# Changing a nanobody against ATP phosphoribosyltransferase

The target was ATP phosphoribosyltransferase from the Bacteroidota/Chlorobiota group.

Target sequence: MSQLRIAIQKSGRLQEDSLKLLKESGLQFSNGRDQLKAQVGNLPIELLFLRDDDIPQYVEDRVADIGIVGEKRVG

Starting nanobody, numbered sequentially along the chain: DVQLQASGGGSVQAGGSLRLSCVASQNIDDFYAMGWYRQVPGSQRERVALIHNEVTRLAGSVEGRFTISRDNAKNSIYLQMNNLKPEDSAVYYCRAYADGFYWGQGTQVTVSS

The predicted pose of the binder on its target:
């Protein structure tokens, strides 16, 4: 099964903003402390919780399809 | 910290085959992805193969000749290299995408004409 992989910051204010945006868009997922990745329950989407500095490289290497950093997406 | 041990390099004649192995010190189910890179002296490391879950991606120069696979029970990934060419000669490195980026020690592949 093909999944879309979205990289977001693993902690901090930007993570909070990213999670809020995703939940307001209707995505259902659990978000635990120290969790590295989460399956979105209602779509073929996986969230990757990464350090901010790692997100561009994960997208460049195609480990993640989309990166959310501040007000811009990387992809 | 994730420790990666790469092995399986060696010398072969053009047209030959080798299989590289990379064993991780942690459960690879928890990683975001793993892959293989190679480096010729004086150049940057180049991506050769990537695997995450059941999805694989190969560099165009090796597609059809190399296969990447994963064995979760052994915490290992493999690179099967067939129809080897002299230009495949390089040091091959295993890489893990986990909490951060991790590299294994290189294993030398040398393909003779």
């Amino acid at each position: 099964m093909s999944q879309l992989r979205i990289a977001i910051q693993k902690s901090g204010r930007l993570q909070e903003d990213s999670l809020k945006l995703l939940k307001e868009s209707g995505l259902q997922f659990s978000n635990g402390r120290d969790q590295l990745k989460a399956q979105v329950g209602n779509l073929p989407i996986e969230l990757l919780f990464l350090r901010d500095d790692d997100i561009p490289q994960y997208v460049e290497d195609r480990v993640a399809d989309i990166g959310i950093v501040g007000e811009k997406r990387v992809g | 910290d994730v420790q990666l041990q790469a092995s399986g390099g060696g010398s072969v004649q053009a047209g030959g085959s080798l299989r590289l192995s990379c064993v991780a010190s942690q459960n690879i189910d928890d990683f975001y992805a793993m892959g293989w890179y190679r480096q010729v002296p004086g150049s940057q490391r180049e991506r050769v193969a990537l695997i995450h879950n059941e999805v694989t991606r190969l560099a165009g120069s090796v597609e059809g000749r190399f296969t990447i696979s994963r064995d979760n029970a052994k915490n290992s990934i493999y690179l099967q290299m067939n129809n080897l060419k002299p230009e495949d000669s390089a040091v091959y490195y295993c890489r893990a995408y986990a909490d951060g980026f991790y590299w294994g020690q290189g294993t030398q592949v040398t393909v003779s004409s």

All structures and binding outcomes here came from computed predictions, and none was measured.

## E54D, R57D and F101M

In the binder's CDR2, Glu54 had no steady contact and Arg57 lay against the similarly charged target Arg62. In CDR3, Phe101 rested on target Asp54, Gln57 and Tyr58. What these changes did, basically, was boost predicted binding, making this the current lead. Binder Asp54 stayed free, Met101 kept the same partners, and Asp57 formed a salt bridge with target Arg62. Turning repulsion into attraction plausibly helped, though no change was tested alone.

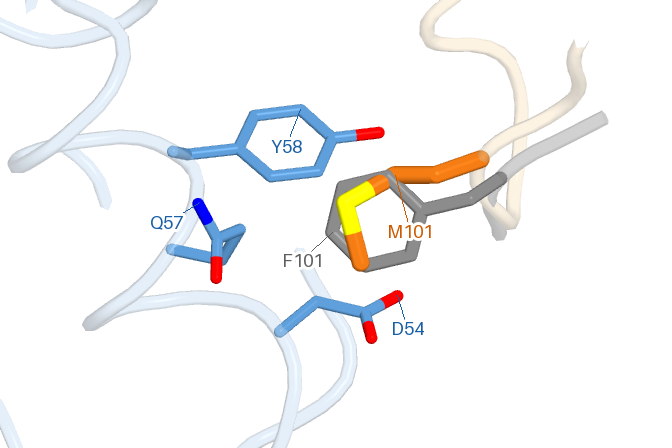
F101M is shown with the old side chain in gray, the new in orange, and target Asp54, Gln57 and Tyr58 in blue. Dashes in these pictures mark polar contacts in a single prediction; some don't hold up in repeat predictions, and the text doesn't count them.

## Y32F and A98D

Tyr32 in CDR1 lay among target Leu36, Leu48, Leu50 and Tyr58, hydrogen bonding to the target backbone at Leu36 and Phe49. Ala98 in CDR3 grazed target Tyr58. Owing to these changes, the modelled complex strengthened, and both were kept. Phe32 lost those bonds and the Tyr58 contact, but retained the leucines and a backbone bond to target Arg5, and reached target Lys37. Asp98 made a backbone hydrogen bond with target Tyr58. The greasy patch may have favored a less polar occupant.

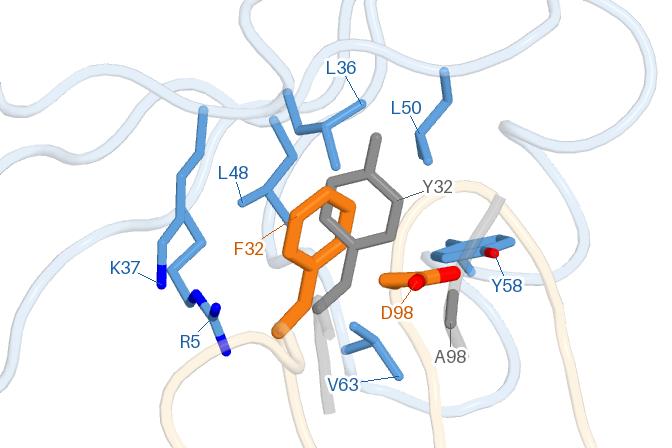
Y32F and A98D are shown with target Leu36, Leu48, Leu50 and Tyr58.

## H52Y

His52 in CDR2 leaned on target Arg5 and hydrogen bonded to it. The H52Y variant was judged likely to bind about as well as the current lead, which stayed in place. Tyr52 kept the contact without the bond, while binder Asn53 gained a bond to target Glu46, perhaps an even trade.

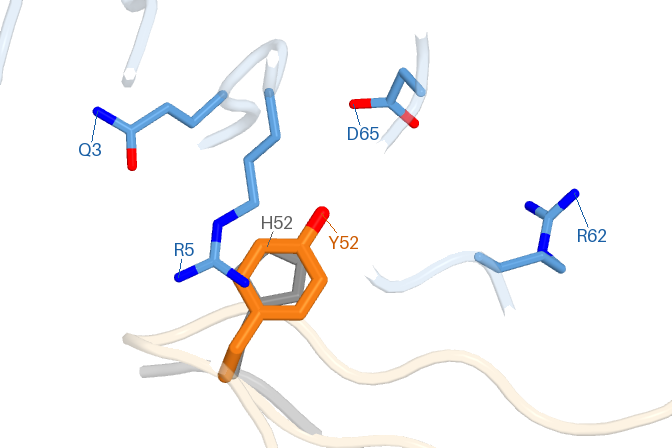
H52Y is shown with target Gln3, Arg5, Arg62 and Asp65.

## F31G, F32W and L50M

Binder Phe31 brushed target Lys37, Phe32 occupied the leucine patch, and binder Leu50 rested on target Arg62 and Val63. This variant's affinity was estimated to be far lower than the current lead's. No reliable binding arrangement emerged. Tryptophan may have been too bulky for the patch, or glycine may have loosened CDR1.

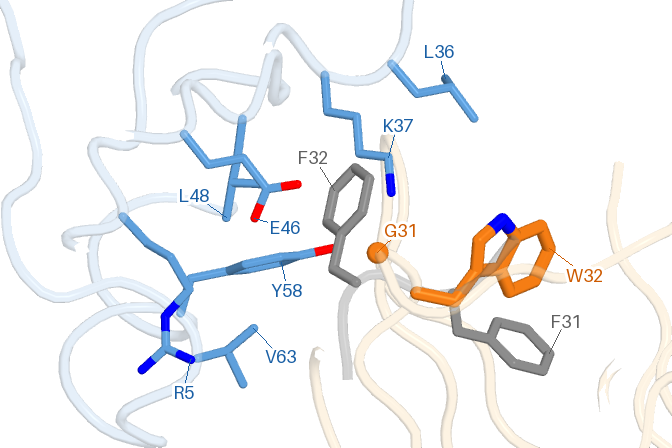
F32W and F31G are shown with target Arg5, Leu36, Lys37 and Leu48.

## F32G, D57H, Y97L and D99N

Phe32 covered the target's leucines, while Asp57 and Asp99 formed salt bridges with target Arg62 and Lys10, respectively. Tyr97 in CDR3 lay against target Tyr58, Asp61 and Val63, hydrogen bonding to Asp61. With these changes introduced, the predicted verdict was severe impairment. The binder could not be placed with confidence, probably because nonpolar surface and charge pairing were removed together.

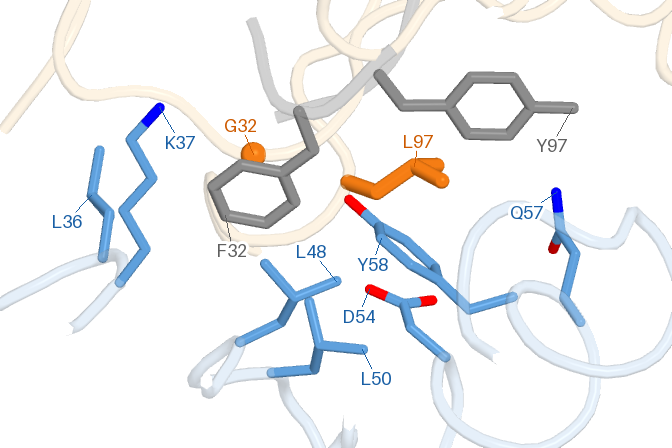
F32G and Y97L are shown with target Leu36, Leu48, Leu50 and Tyr58.

## M101I

Met101 rested on Gln57 and Tyr58 of a target helix. The M101I variant was predicted to leave the binder less able to bind. Ile101 touched the same residues, and Phe32 even gained target Tyr58, so the contacts did not explain the loss. Branched isoleucine may have fitted the helix less comfortably than flexible methionine.

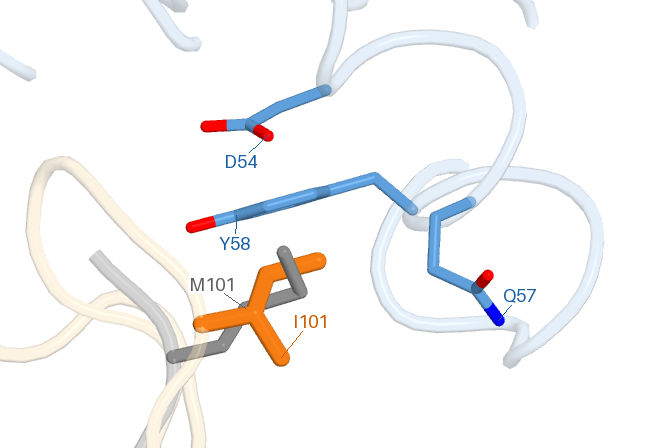
M101I is shown with target Asp54, Gln57 and Tyr58.

## F32V and Y97F

Phe32 spanned the leucine patch and bonded through its backbone to target Arg5, while Tyr97 hydrogen bonded to target Asp61. The effect of these changes was to reduce predicted binding. Val32 reached target Tyr58 but lost Arg5, Lys37 and Leu50. Phe97 kept its neighbors but had no hydroxyl for Asp61, which bonded to binder Tyr37 instead. Either the shorter side chain or the missing hydroxyl could have been responsible.

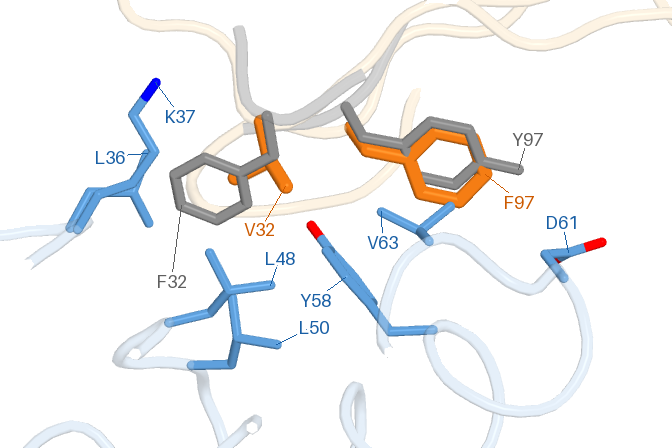
F32V and Y97F are shown with target Leu36, Leu48, Tyr58 and Asp61.

## D57G and M101I

Asp57 paired with target Arg62, and Met101 lay on target Gln57 and Tyr58. Owing to these changes, the complex was predicted to weaken sharply, and no dependable model of it emerged. M101I alone had cost less, so Gly57 probably added harm, by removing the salt bridge or making CDR2 floppier.

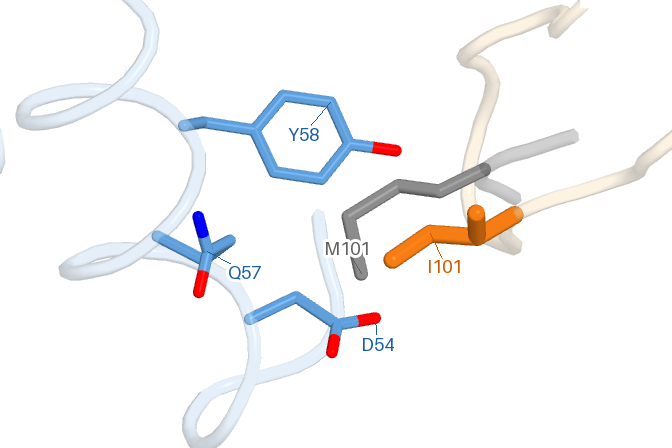
M101I is shown with target Asp54, Gln57 and Tyr58.

## F32L

Phe32 touched target Leu36, Lys37, Leu48 and Leu50. The F32L variant was expected to bind more avidly than the current lead, and replaced it. Leu32 gave up target Leu50 but kept the rest, including the backbone bond to Arg5, and the binder's framework Tyr37 gained a hydrogen bond to target Asp61. The patch evidently needed no aromatic ring, and leucine perhaps let the binder settle more snugly.

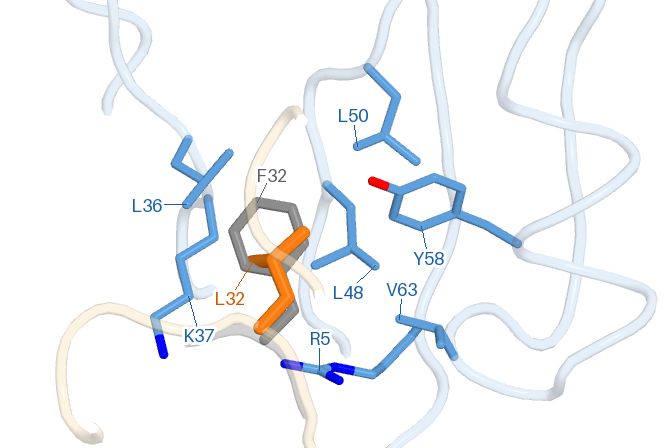
F32L is shown with target Arg5, Leu36, Lys37 and Leu48.

## H52E and Y97L

His52 leaned on target Arg5, and Tyr97 contacted target Tyr58, Asp61 and Val63. This variant's affinity was estimated to be far below the current lead's, and its placement was uncertain. Leu97 lacked both ring and hydroxyl, while Glu52 may have been repelled by nearby target Asp65.

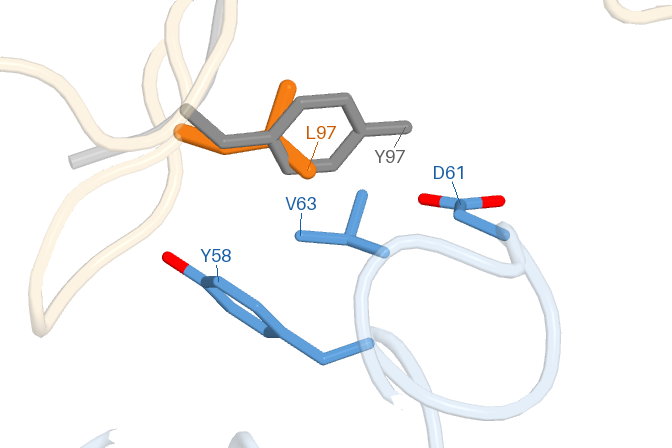
Y97L is shown with target Tyr58, Asp61 and Val63.

## R95Y, Y97D, D98T and G100S

In CDR3, Arg95 formed a salt bridge with target Asp61 and Tyr97 hydrogen bonded to it, while the backbones of Asp98 and Gly100 bonded to target Tyr58. Once these changes were introduced, the computed verdict was heavy impairment. No convincing complex was found. Target Asp61 would have lost its positive partner and faced another carboxylate, a likely source of trouble.

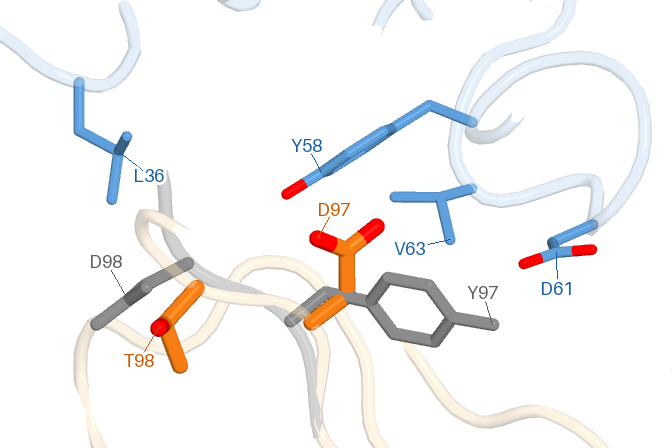
Y97D and D98T, laid onto the earlier design's pose, are shown with target Tyr58, Asp61 and Val63.

## L32Y, D99M and M101T

Leu32 sat in the leucine patch, Asp99 paired with target Lys10 and touched Leu36, and Met101 rested on the target helix. This variant was predicted to leave the binder far less able to bind, with no trustworthy pose. Tyrosine had been workable at position 32 initially, so suspicion fell more on the lost salt bridge and the small, branched Thr101.

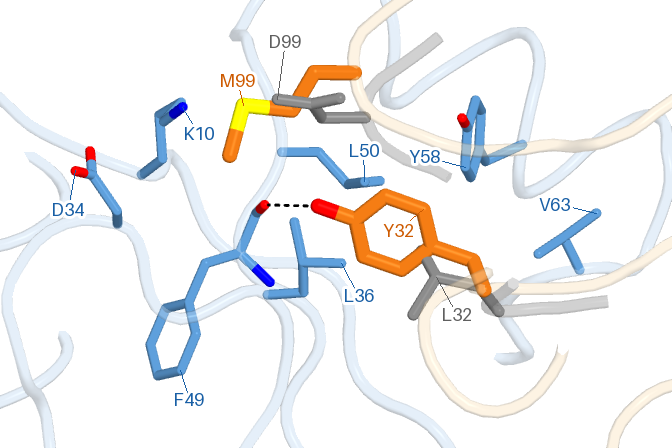
L32Y and D99M are shown with target Lys10, Leu36, Leu50 and Tyr58.

## L50R, D57N, Y97V and D98Y

Binder Leu50 and Asp57 both met target Arg62, while Tyr97 and Asp98 engaged target Tyr58. What these changes did was greatly reduce predicted binding. The model found no settled position for the binder. Arg50 would have brought like charge toward target Arg62, and Val97 could not reproduce tyrosine's reach, so either might have contributed.

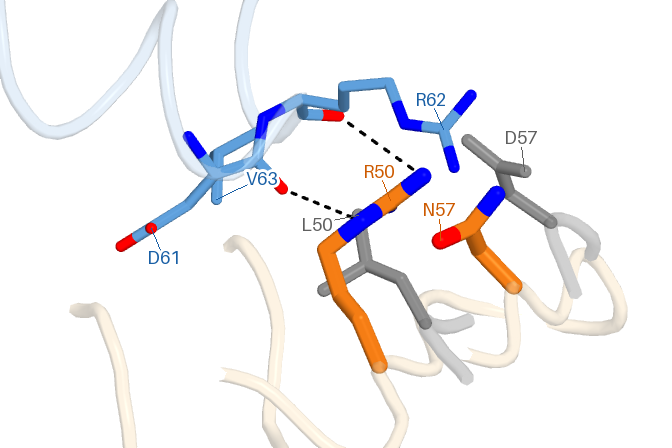
L50R and D57N are shown with target Asp61, Arg62 and Val63.

## A33M, L50I, Y97F and D99S

Binder Ala33 and Leu50 touched target Val63, Tyr97 bonded to target Asp61, and Asp99 paired with target Lys10. Owing to these changes, the modelled complex weakened. Met33 still touched target Val63, but Ile50 only skimmed target Asp61 and Arg62. Phe97 lost the hydrogen bond and Ser99 the salt bridge, losses that probably outweighed small gains elsewhere.

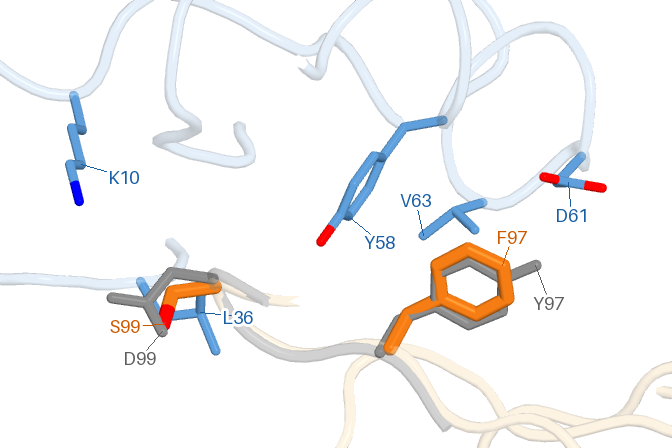
Y97F and D99S are shown with target Lys10, Tyr58, Asp61 and Val63.

## H52R, V55R, D57N and G100K

His52 leaned on target Arg5, Val55 had no steady partner, Asp57 paired with target Arg62, and Gly100's backbone bonded to target Tyr58. This variant was predicted to bind more avidly than the current lead, and took its place.

Arg52 and Arg55 both formed salt bridges with target Asp65 and hydrogen bonded to the backbone of target Gln3. Arg52 also bonded to the backbone of target Arg62, Arg55 bonded to target Ser2, and binder Asp54 now engaged target Ser2 and Gln3. Lys100 kept the backbone bond, while Asn57 gave up the salt bridge. The new network plausibly outweighed both that loss and Arg52's closeness to the positive target Arg5, although no change was isolated.

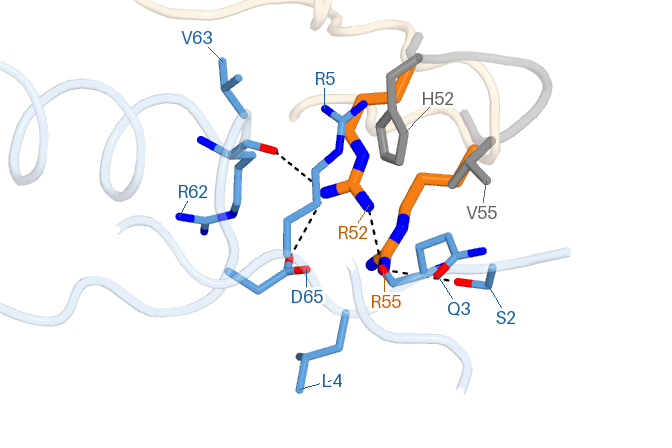
H52R and V55R are shown with target Ser2, Gln3, Arg5 and Asp65.

## N57D, R95E and D99I

Asn57 grazed target Arg62, while Arg95 and Asp99 paired with target Asp61 and Lys10, respectively. This variant's affinity was estimated to be much lower than the current lead's. Asp57 restored its salt bridge, but Glu95 had no steady contact and Ile99 made only glancing ones. The CDR3 charge pairs seemed to matter more than the one regained.

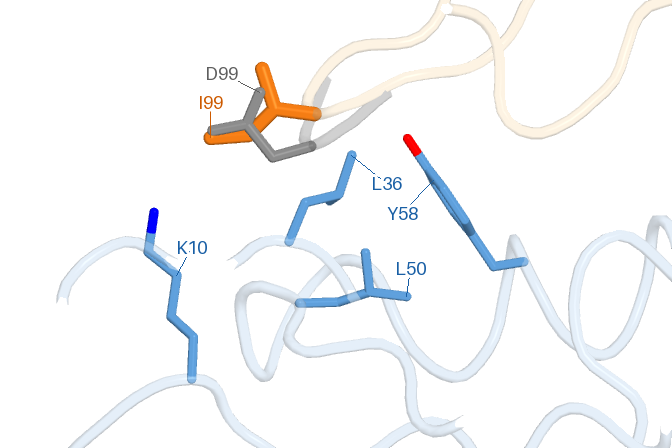
D99I is shown with target Lys10, Leu36, Leu50 and Tyr58.

## R52F, N57D and D99R

Arg52 linked target Gln3, Arg62 and Asp65, Asn57 brushed target Arg62, and Asp99 paired with target Lys10. With these changes in place, the predicted verdict was impairment. Phe52 rested on target Arg5 and Val63 without polar bonds, and Asp57 found no steady partner. Arg99 turned to target Leu36 and the backbone of Asp34. Losing the salt bridges to Asp65 and Lys10 was the likely cost.

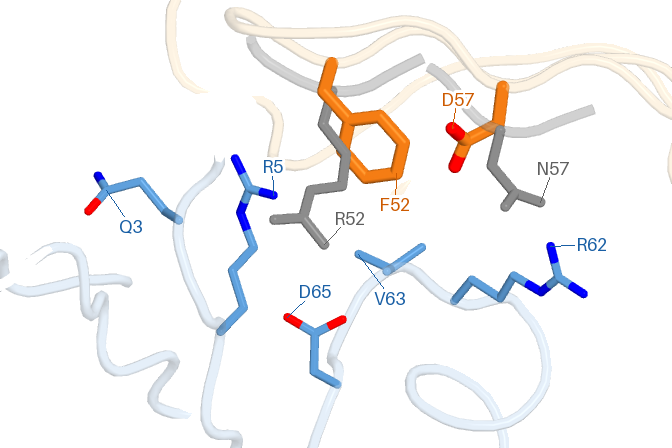
R52F and N57D are shown with target Gln3, Arg5, Arg62 and Asp65.

## L32I, R55G and D98E

Leu32 touched target Leu36, Leu48 and Val63 and bonded to Arg5. Arg55 engaged target Ser2, Gln3 and Asp65, and Asp98's backbone bonded to target Tyr58. This variant was expected to leave the binder less able to bind. Glu98 kept its bond, but Ile32 lost target Arg5 and Val63, and Gly55 had no steady contact. Arg52 also let go of target Gln3 and Asp65, suggesting that the arginines had supported each other.

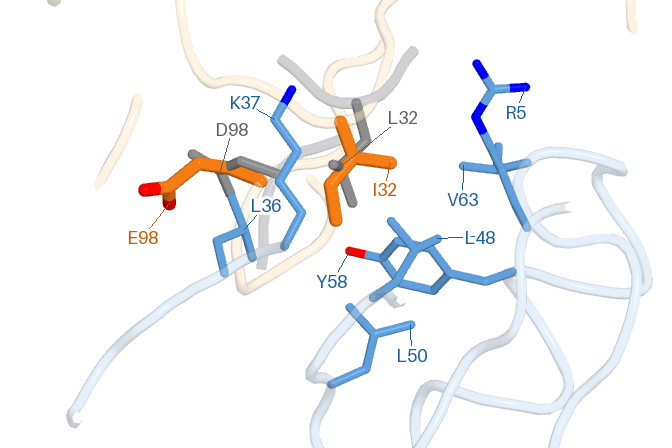
L32I and D98E are shown with target Arg5, Leu36, Leu48 and Tyr58.

## L50S, R52N and D99T

Binder Leu50 covered target Arg62 and Val63, while Arg52 and Asp99 paired with target Asp65 and Lys10, respectively. What these changes did was cut predicted binding steeply. Ser50 and Thr99 made only faint contacts, Asn52 merely rested on target Arg5, and binder Asp54 lost target Ser2 and Gln3. These small, neutral side chains probably lacked the necessary reach and charge.

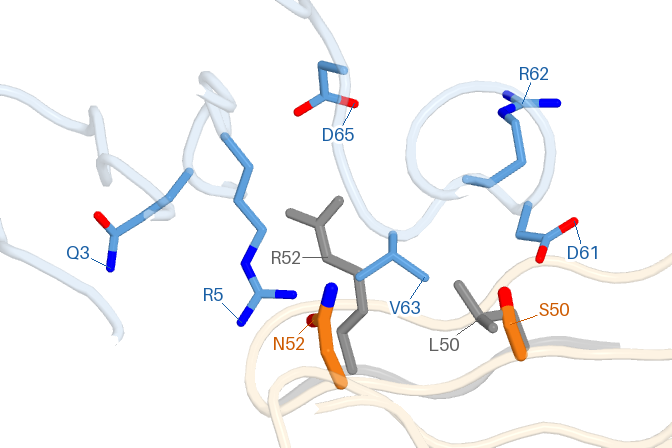
R52N and L50S are shown with target Arg5, Arg62, Val63 and Asp65.

## What the target wants

The best design carried Y32L, H52R, E54D, V55R, R57N, A98D, G100K and F101M. It was predicted to bind far better than the starting nanobody, with a confidently modelled interface.

Final sequence: DVQLQASGGGSVQAGGSLRLSCVASQNIDDFLAMGWYRQVPGSQRERVALIRNDRTNLAGSVEGRFTISRDNAKNSIYLQMNNLKPEDSAVYYCRAYDDKMYWGQGTQVTVSS

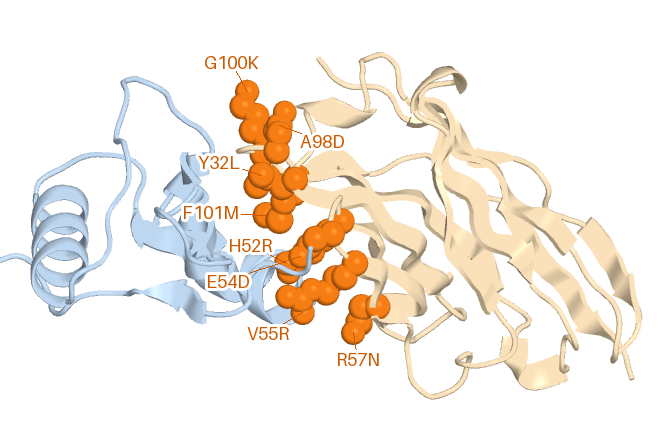
The whole final complex is shown with the target in pale blue, the binder in pale orange, and side chains that differ from the start as orange spheres.

The predictions favor nonpolar contacts ringed by matched charges. They prefer leucine at binder position 32, against target Leu36, Leu48 and Val63, and methionine over isoleucine at 101, against target Gln57 and Tyr58. These preferences have the cleanest evidence, from single changes.

Combined changes support keeping binder Leu50 on target Arg62 and Val63, Tyr97 and Arg95 at target Asp61, and Asp99 opposite target Lys10. They also favor arginines at 52 and 55, reaching target Asp65 and the N-terminal residues. Binder positions 98 and 100 bond to target Tyr58 through the backbone and appear less particular about side chains.

The predictions discourage replacing Tyr97, removing or reversing the charges at 95 and 99, and placing beta-branched residues at 32 or 101. The salt bridge from position 57 appears dispensable once the CDR2 arginines are present.